# Designing a minibinder for a DUF1488 domain

The site considered here, on a DUF1488 domain-containing protein from Alphaproteobacteria, mixes exposed hydrocarbon and histidine rings with charged side chains, many of them arginines. A binder must cover the nonpolar patches without stranding the polar groups between them.

Target sequence: METGTGAAGTGDGQPVWRQDIEALAFRPPGHDGRCAVHRLAFRTLIGGGQPPAAAECLAYFRLHRPAFERAAADKIARRGLPPDASLHLTSRDVGRAMTAEATDTGTAGAGAGRRVN

Starting binder, 75 residues: SSPERELAFSESFESDIIEEIALEKEARHGIPARDVIDYVRERGLGVELRRALRSGDTARFERIVERIAREVAAR

A model of the two together, with the target as the first chain:
């Protein structure tokens, strides 16, 4: 039983569901504070009829992690947050990050919108 | 673990959850998000929303959200 417990990473980069605020929390790369995303933001992003369960929010986050991480970085910069500040993301914050990712990946100047499929 | 960190998290969360409720109601029902935000702030409902979330009473939270949409539409 005992052995090698520890590893699998409840650590710095792993998302955690916070029941007390019904949100997924993660640590943005290069930041000391935590970033939270509420279940309602996932509902908006996913577009389903029912509020997503914690496992569904986690799966969606893992599938789209780069957008969430960019959204956090963008909001930290825009708000001038110190390195240890906590923050939250709305569905709008994530959507803006998706557009910024499309722009950075070579659609620069196209301006038509995001490349999110 | 510090209570101050949880409180600061809750204060920032309250503002963003109000915005997310407004965005969700606009997307699903066509109610202008600004009207939802203004209503919640005028009535001080952010505290009650936070209380419902912290208690884990999801049904109460959803009922408050539904009431907000109904009352904004009735104005």
């Amino acid at each position: 039983m005992e052995t090698g417990t520890g590893a699998a990473g409840t650590g710095d980069g792993q998302p955690v569901w916070r029941q007390d605020i019904e949100a997924l929390a993660f640590r943005p790369p290069g930041h000391d504070g935590r970033c939270a995303v509420h279940r309602l933001a996932f509902r908006t992003l996913i577009g389903g009829g029912q509020p997503p369960a914690a496992a569904e929010c986690l799966a969606y986050f893992r599938l789209h992690r780069p957008a969430f991480e960019r959204a956090a970085a963008d909001k930290i910069a825009r708000r001038g947050l110190p390195p240890d500040a906590s923050l939250h993301l709305t569905s709008r914050d994530v959507g803006r990050a998706m557009t910024a990712e499309a722009t950075d990946t070579g659609t620069a100047g196209a301006g038509a919108g995001r490349r999110v499929n | 673990s510090s209570p101050e960190r949880e409180l600061a998290f809750s204060e920032s969360f309250e503002s963003d959850i109000i915005e997310e409720i407004a965005l969700e109601k606009e997307a699903r029902h066509g109610i202008p998000a600004r009207d939802v935000i203004d209503y919640v702030r005028e009535r001080g409902l952010g505290v009650e929303l936070r209380r419902a979330l912290r208690s884990g009473d999801t049904a109460r939270f959803e009922r408050i959200v539904e009431r907000i949409a109904r009352e904004v539409a009735a104005r």

All structures are models, and computation rather than experiment decides whether an edit strengthens, weakens or maintains binding. Every edit is made in the binder, and each design is built on the running best and compared with it.

## The first helix and its neighbors

The first design combines R5L, F9V, S12D and R28K. Binder R5 has no steady contact, F9 rests on target I21, S12 grazes target H88, and R28 lies near the like-charged target R43. The design probably comes out behind in the prediction and is set aside. V9 no longer reaches target I21, a plausible cost of the smaller side chain, while the other positions keep their roles.

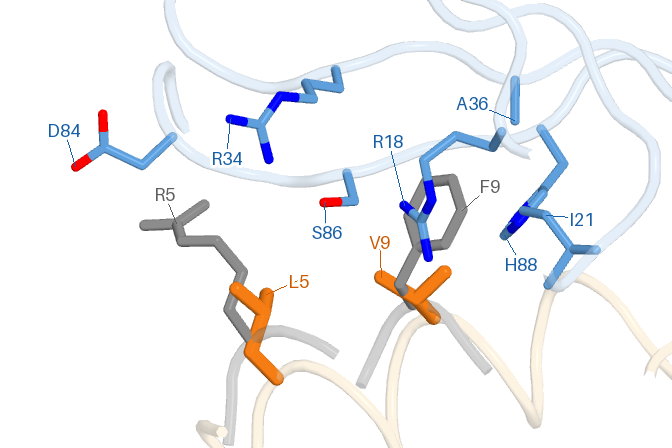
F9V and R5L near target I21, R34 and H88, with old side chains in gray, new ones in orange and target residues in blue. The close-ups each come from a single predicted structure, whose polar contacts are dashed; only those that persist from model to model count as bonds in the text.

Next come E6P, F13N, E19A and E20T. Binder E6 has no steady partner, F13 packs against target I21, H38 and H88, and E19 against target T90. Binder E20 lies on target L40 and A41 and hydrogen-bonds to target T44 and S91. The modelled interaction gets much weaker. No reliable pose emerges, though the lost aromatic ring and the shorter reach at position 20 are both suspects.

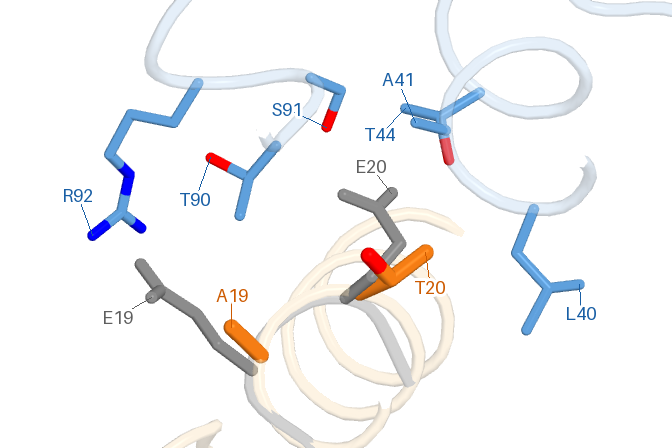
E20T and E19A overlaid on the earlier pose, beside target T44, T90 and S91.

E19L, E20R, I21L and E24I alter the same stretch, including binder I21, which brushes target L40, and binder E24, which forms a salt bridge with target R43. Together they are predicted to diminish binding greatly, and the binder cannot be placed with confidence. Removing acids and adding an arginine probably suits this arginine-rich surface poorly.

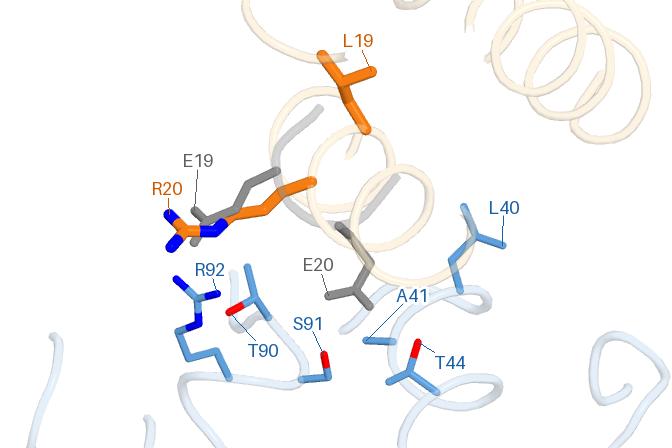
E20R and E19L overlaid on the earlier pose, beside target L40, T44 and R92.

I17F and R28I replace the isoleucine packed against target H38 and the arginine near target R43. The pair is computed to be strongly unfavorable, with no dependable pose. The ring may not fit at position 17, although the edit at 28 could also be responsible.

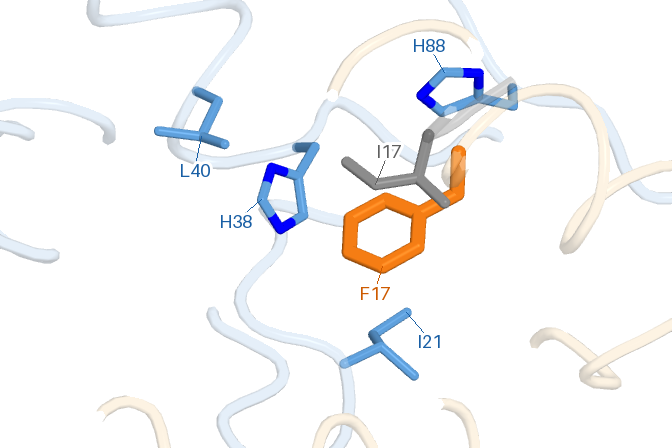
I17F among target I21, H38, L40 and H88.

I17H revisits the contact with target H38, while E24Q neutralizes the acid paired with target R43. This design falls far behind in the prediction, and its placement is uncertain. Both rings tried at binder position 17 may be poor substitutes for a branched aliphatic chain, but here the missing charge is an equally good explanation.

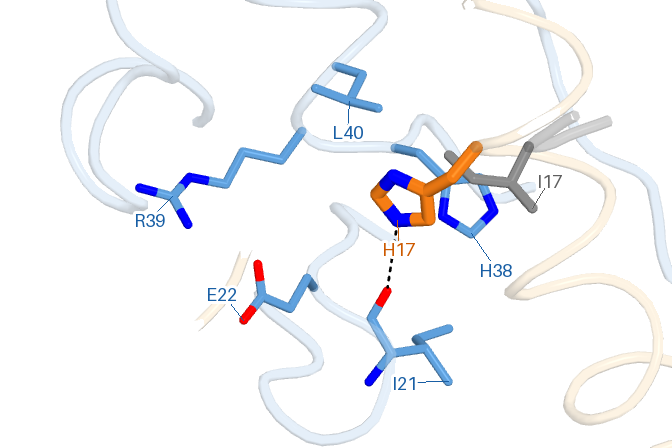
I17H beside target I21, H38 and L40.

Another design joins E6F, at a position without steady contacts, to E20Q, L23V and E24K. The latter edits affect the hydrogen bonds to target T44 and S91, the packing on target R92 and the salt bridge to target R43, respectively. They are expected to reduce affinity sharply. No convincing pose is found, but a lysine facing target R43 would turn attraction into repulsion.

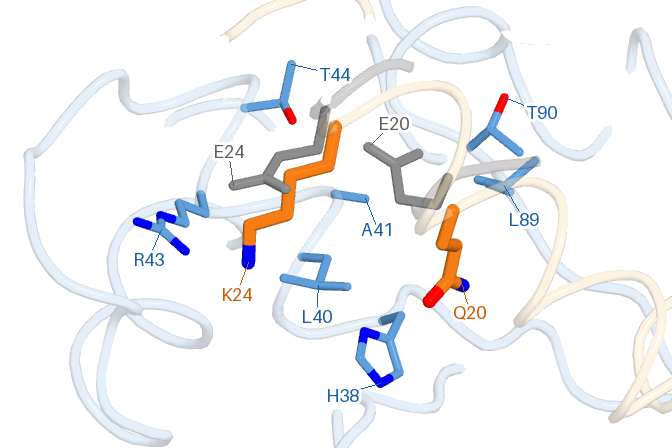
E20Q and E24K overlaid on the earlier pose, near target L40, R43 and T44.

## The flanks and the middle of the helix

E6S and R28L, at the uninvolved E6 and the arginine near target R43, accompany L53F and F61W on the binder's later helices. Binder L53 packs on target E22, and F61 on target L40. The modelled interaction becomes far weaker and the pose unreliable. The enlarged side chains may crowd the interface or the binder's own core.

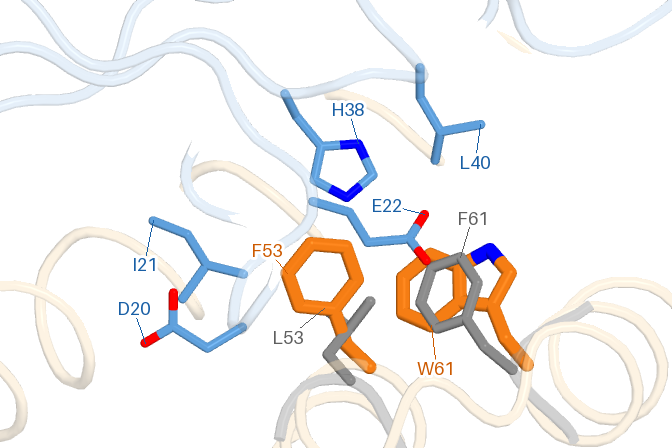
L53F and F61W near target I21, E22, H38 and L40.

R5Y, S12A, A22G and A69E change positions with no steady contact, apart from the light touch of binder S12 on target H88. Predicted binding is essentially unchanged, and the starting design stays the running best. A12 keeps that touch and the others remain unengaged, which probably explains the tolerance.

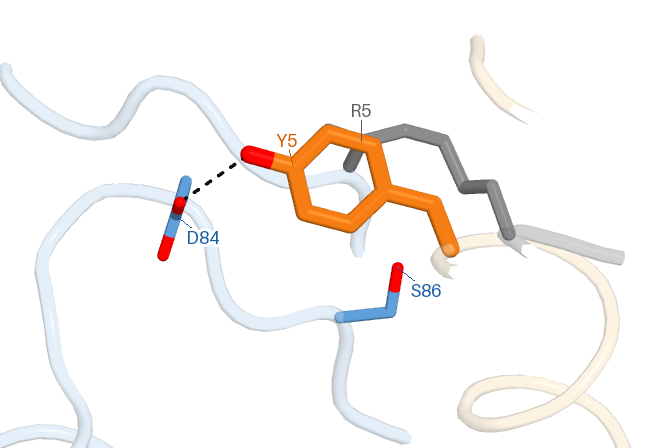
R5Y near target D84 and S86.

The next design carries E4N, E20Q, E24D and A27R. Binder E4 and A27 have no steady partners, whereas E20 bonds to target T44 and S91 and E24 pairs with target R43. It comes out ahead in the prediction and becomes the running best.

Binder Q20 keeps those hydrogen bonds, adds one to the backbone of target L40, and packs on target T90. Unlike a carboxylate, its amide can donate hydrogen bonds as well as accept them. Binder D24 preserves the salt bridge, R27 bonds to the backbone of target T44, and N4 skims target R18. Binder L7 also settles against target I21 and R34. No single edit can be credited, but the earlier setback involving E20Q now seems more likely to reflect its companions.

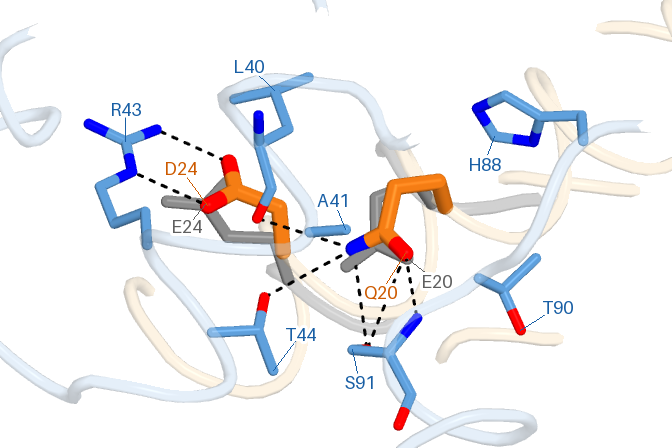
E20Q and E24D with target L40, R43, T44 and S91.

P3E and E11I, at positions lacking steady contacts, are tested with Q20W and T58R. Binder Q20 holds the hydrogen bonds just described, and T58 rests on target E22. The set is computed to be highly unfavorable and yields no trustworthy pose. A bulky indole is unlikely to reproduce the amide's fit.

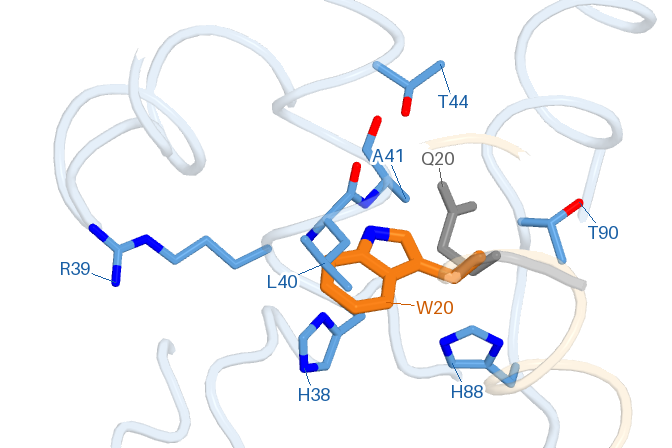
Q20W overlaid on the earlier pose, among target L40, A41, T44 and T90.

E6G alone removes a side chain that only grazes target S86. The modelled interaction holds about level, and the edit is not kept. G6 has no steady contact, suggesting that the glutamate contributes little.

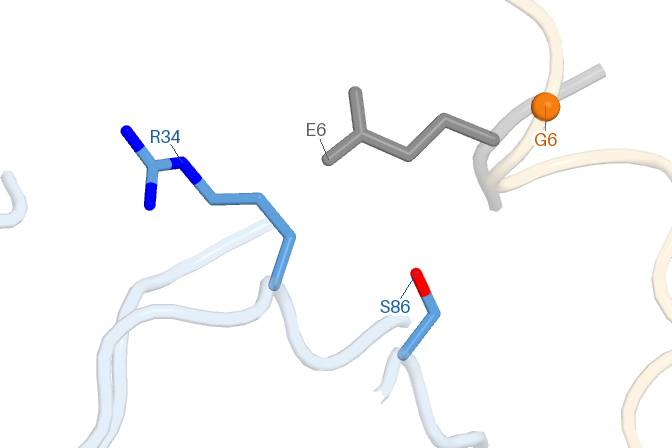
E6G near target R34 and S86.

E19A, Q20L, L23S and R28Y act along the helix. Binder E19 now forms a salt bridge with target R92, on which L23 packs, Q20 bonds to target L40, T44 and S91, and R28 bonds to the backbone of target G49. The edits are predicted to diminish binding severely. The pose is unresolved, perhaps because so much polar anchoring disappears at once.

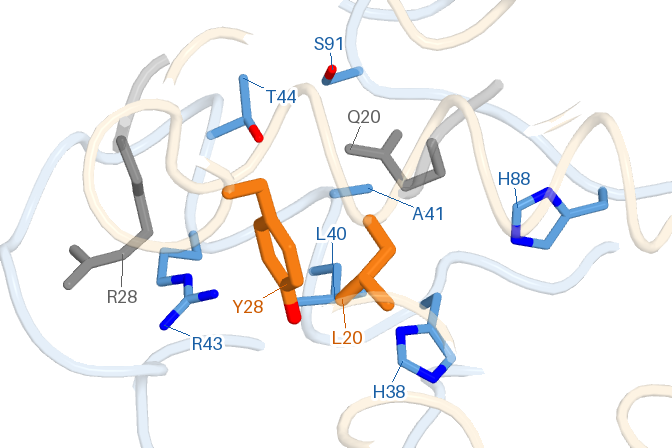
Q20L and R28Y overlaid on the earlier pose, near target L40, R43, T44 and S91.

## The N-terminal loop and the surrounding contacts

S10D changes a loop serine in marginal contact with target S86 and H88. It is expected to enhance affinity substantially and is carried forward. Yet D10 has no steady contact with the target. Instead, the backbone of binder A8 bonds to target S86, binder S12 bonds to target R79, and binder F9 takes over from L7 on target I21. The effect therefore seems indirect: aspartate may organize the loop where the helix begins, or add useful negative charge near a basic surface.

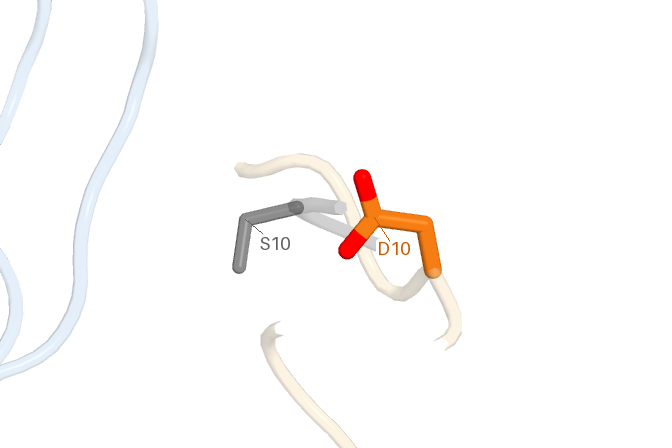
S10D, with the old binder overlaid on the new pose and no target residue close enough to be drawn.

F13A trims the ring that lies against target H88. The modelled interaction gets weaker, so the phenylalanine stays. A13 still touches that histidine, but a methyl group presumably covers it less well. Elsewhere, binder L7 leaves target A36, and binder R27 packs on target T44.

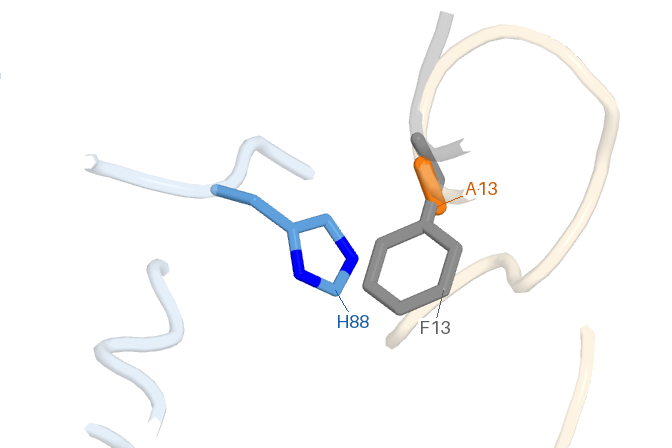
F13A beside target H88.

P3E, R5Y, F13P and E66A follow. Binder P3 packs on target R18 and F13 on target H88, while R5 and E66 have no steady partners. The design lands far behind in the prediction, without a credible pose. Proline at 13 is a likely cause, since it removes the ring and can distort the helix, but it is not tested alone.

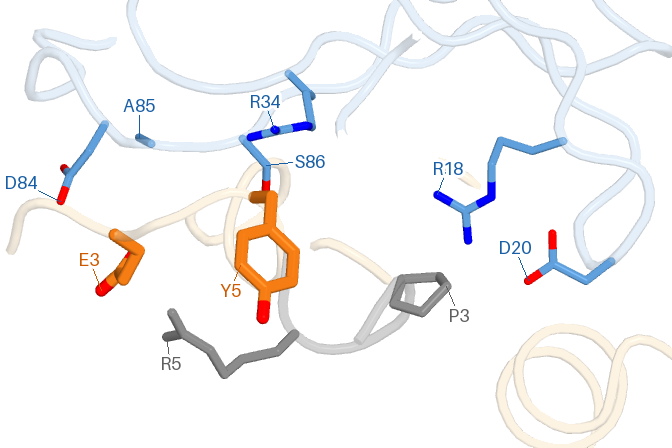
R5Y and P3E overlaid on the earlier pose, near target R18, R34 and S86.

L7I and E62R alter a leucine packed on target R34 and A36 and a glutamate close to the like-charged target E22. The pair is predicted to boost binding and joins the running best. Binder I7 keeps only the contact with target A36, while R62 exchanges the old repulsion for proximity to another like charge, target R39. These contacts do not clearly explain the gain.

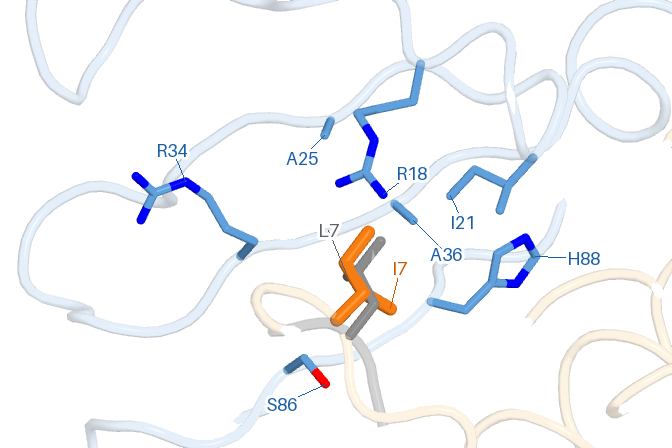
L7I near target I21, R34 and A36.

L53K puts a charge on the residue that now packs against target I21. This edit is computed to be very unfavorable, and the pose becomes uncertain. Lysine would be costly to bury against hydrocarbon, and might also disturb the packing of the binder's helices.

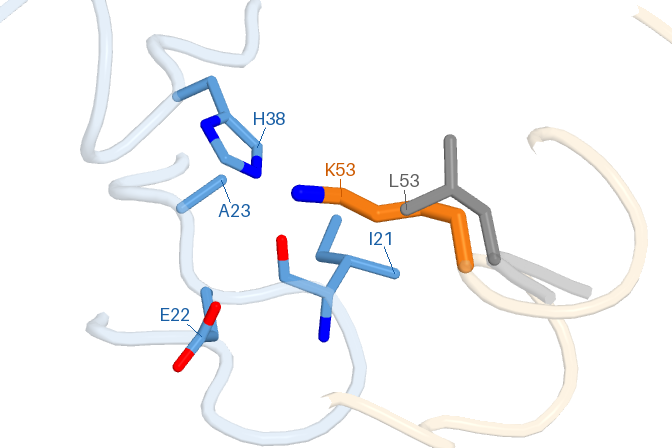
L53K overlaid on the earlier pose, near target I21, E22 and H38.

Of N4Y, L23M, E26I and D57E, only L23M affects a steady contact, the packing on target R92. The combination is expected to reduce affinity greatly. No reliable pose results, and the former contacts offer little explanation for so large a drop.

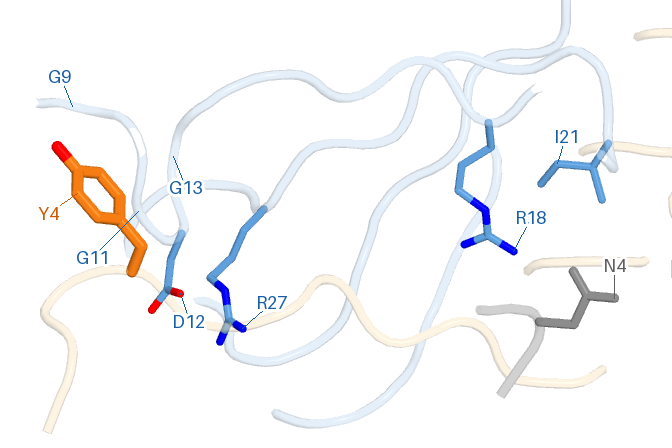
N4Y overlaid on the earlier pose, near target R18, I21 and R27.

D16A removes an acid that forms salt bridges with target K75 and R79 and packs on target H88. It comes out behind in the prediction and is not retained. A16 still meets the histidine, but the salt bridges vanish, as does the bond from binder S12 to target R79. Binder E6 now touches target R34, apparently without making up for the lost charge pairing.

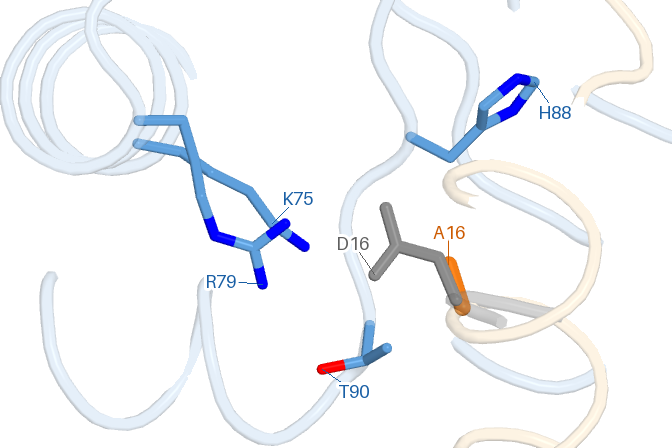
D16A with target K75, R79, H88 and T90.

## What the site asks of a binder

The best design overall carries E4N, L7I, S10D, E20Q, E24D, A27R and E62R. It has a confidently modelled interface and is predicted to bind far more strongly than the start.

Final sequence: SSPNREIAFDESFESDIIEQIALDKERRHGIPARDVIDYVRERGLGVELRRALRSGDTARFRRIVERIAREVAAR

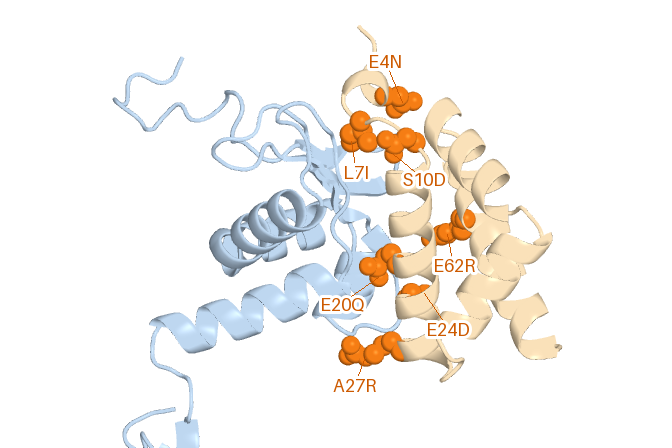
The final complex, with the target in pale blue, the binder in pale orange and side chains that differ from the start as orange spheres.

The predictions favor a helix that presents acids to the target's basic residues: binder D16 to target K75 and R79, binder E19 to target R92, and binder D24 to target R43. Between them, binder position 20 suits a glutamine that hydrogen-bonds to target T44 and S91 while lying across target L40 and A41. Binder R27 and R28 extend the interface through bonds to the target's backbone.

Nonpolar side chains complete the modelled fit, with binder F13 on target H88, binder I17 and F61 on target H38, binder F9 and L53 on target I21, and binder L23 on target R92. In the loop, aspartate at binder position 10 is strongly favored despite lacking a steady contact.

Single edits give the firmest predicted warnings, against alanine at binder position 13 or 16 and lysine at 53. Combined edits argue more tentatively against rings at 17, bulky or nonpolar replacements at 20, loss of the acid at 24, and replacement of L23 or R28.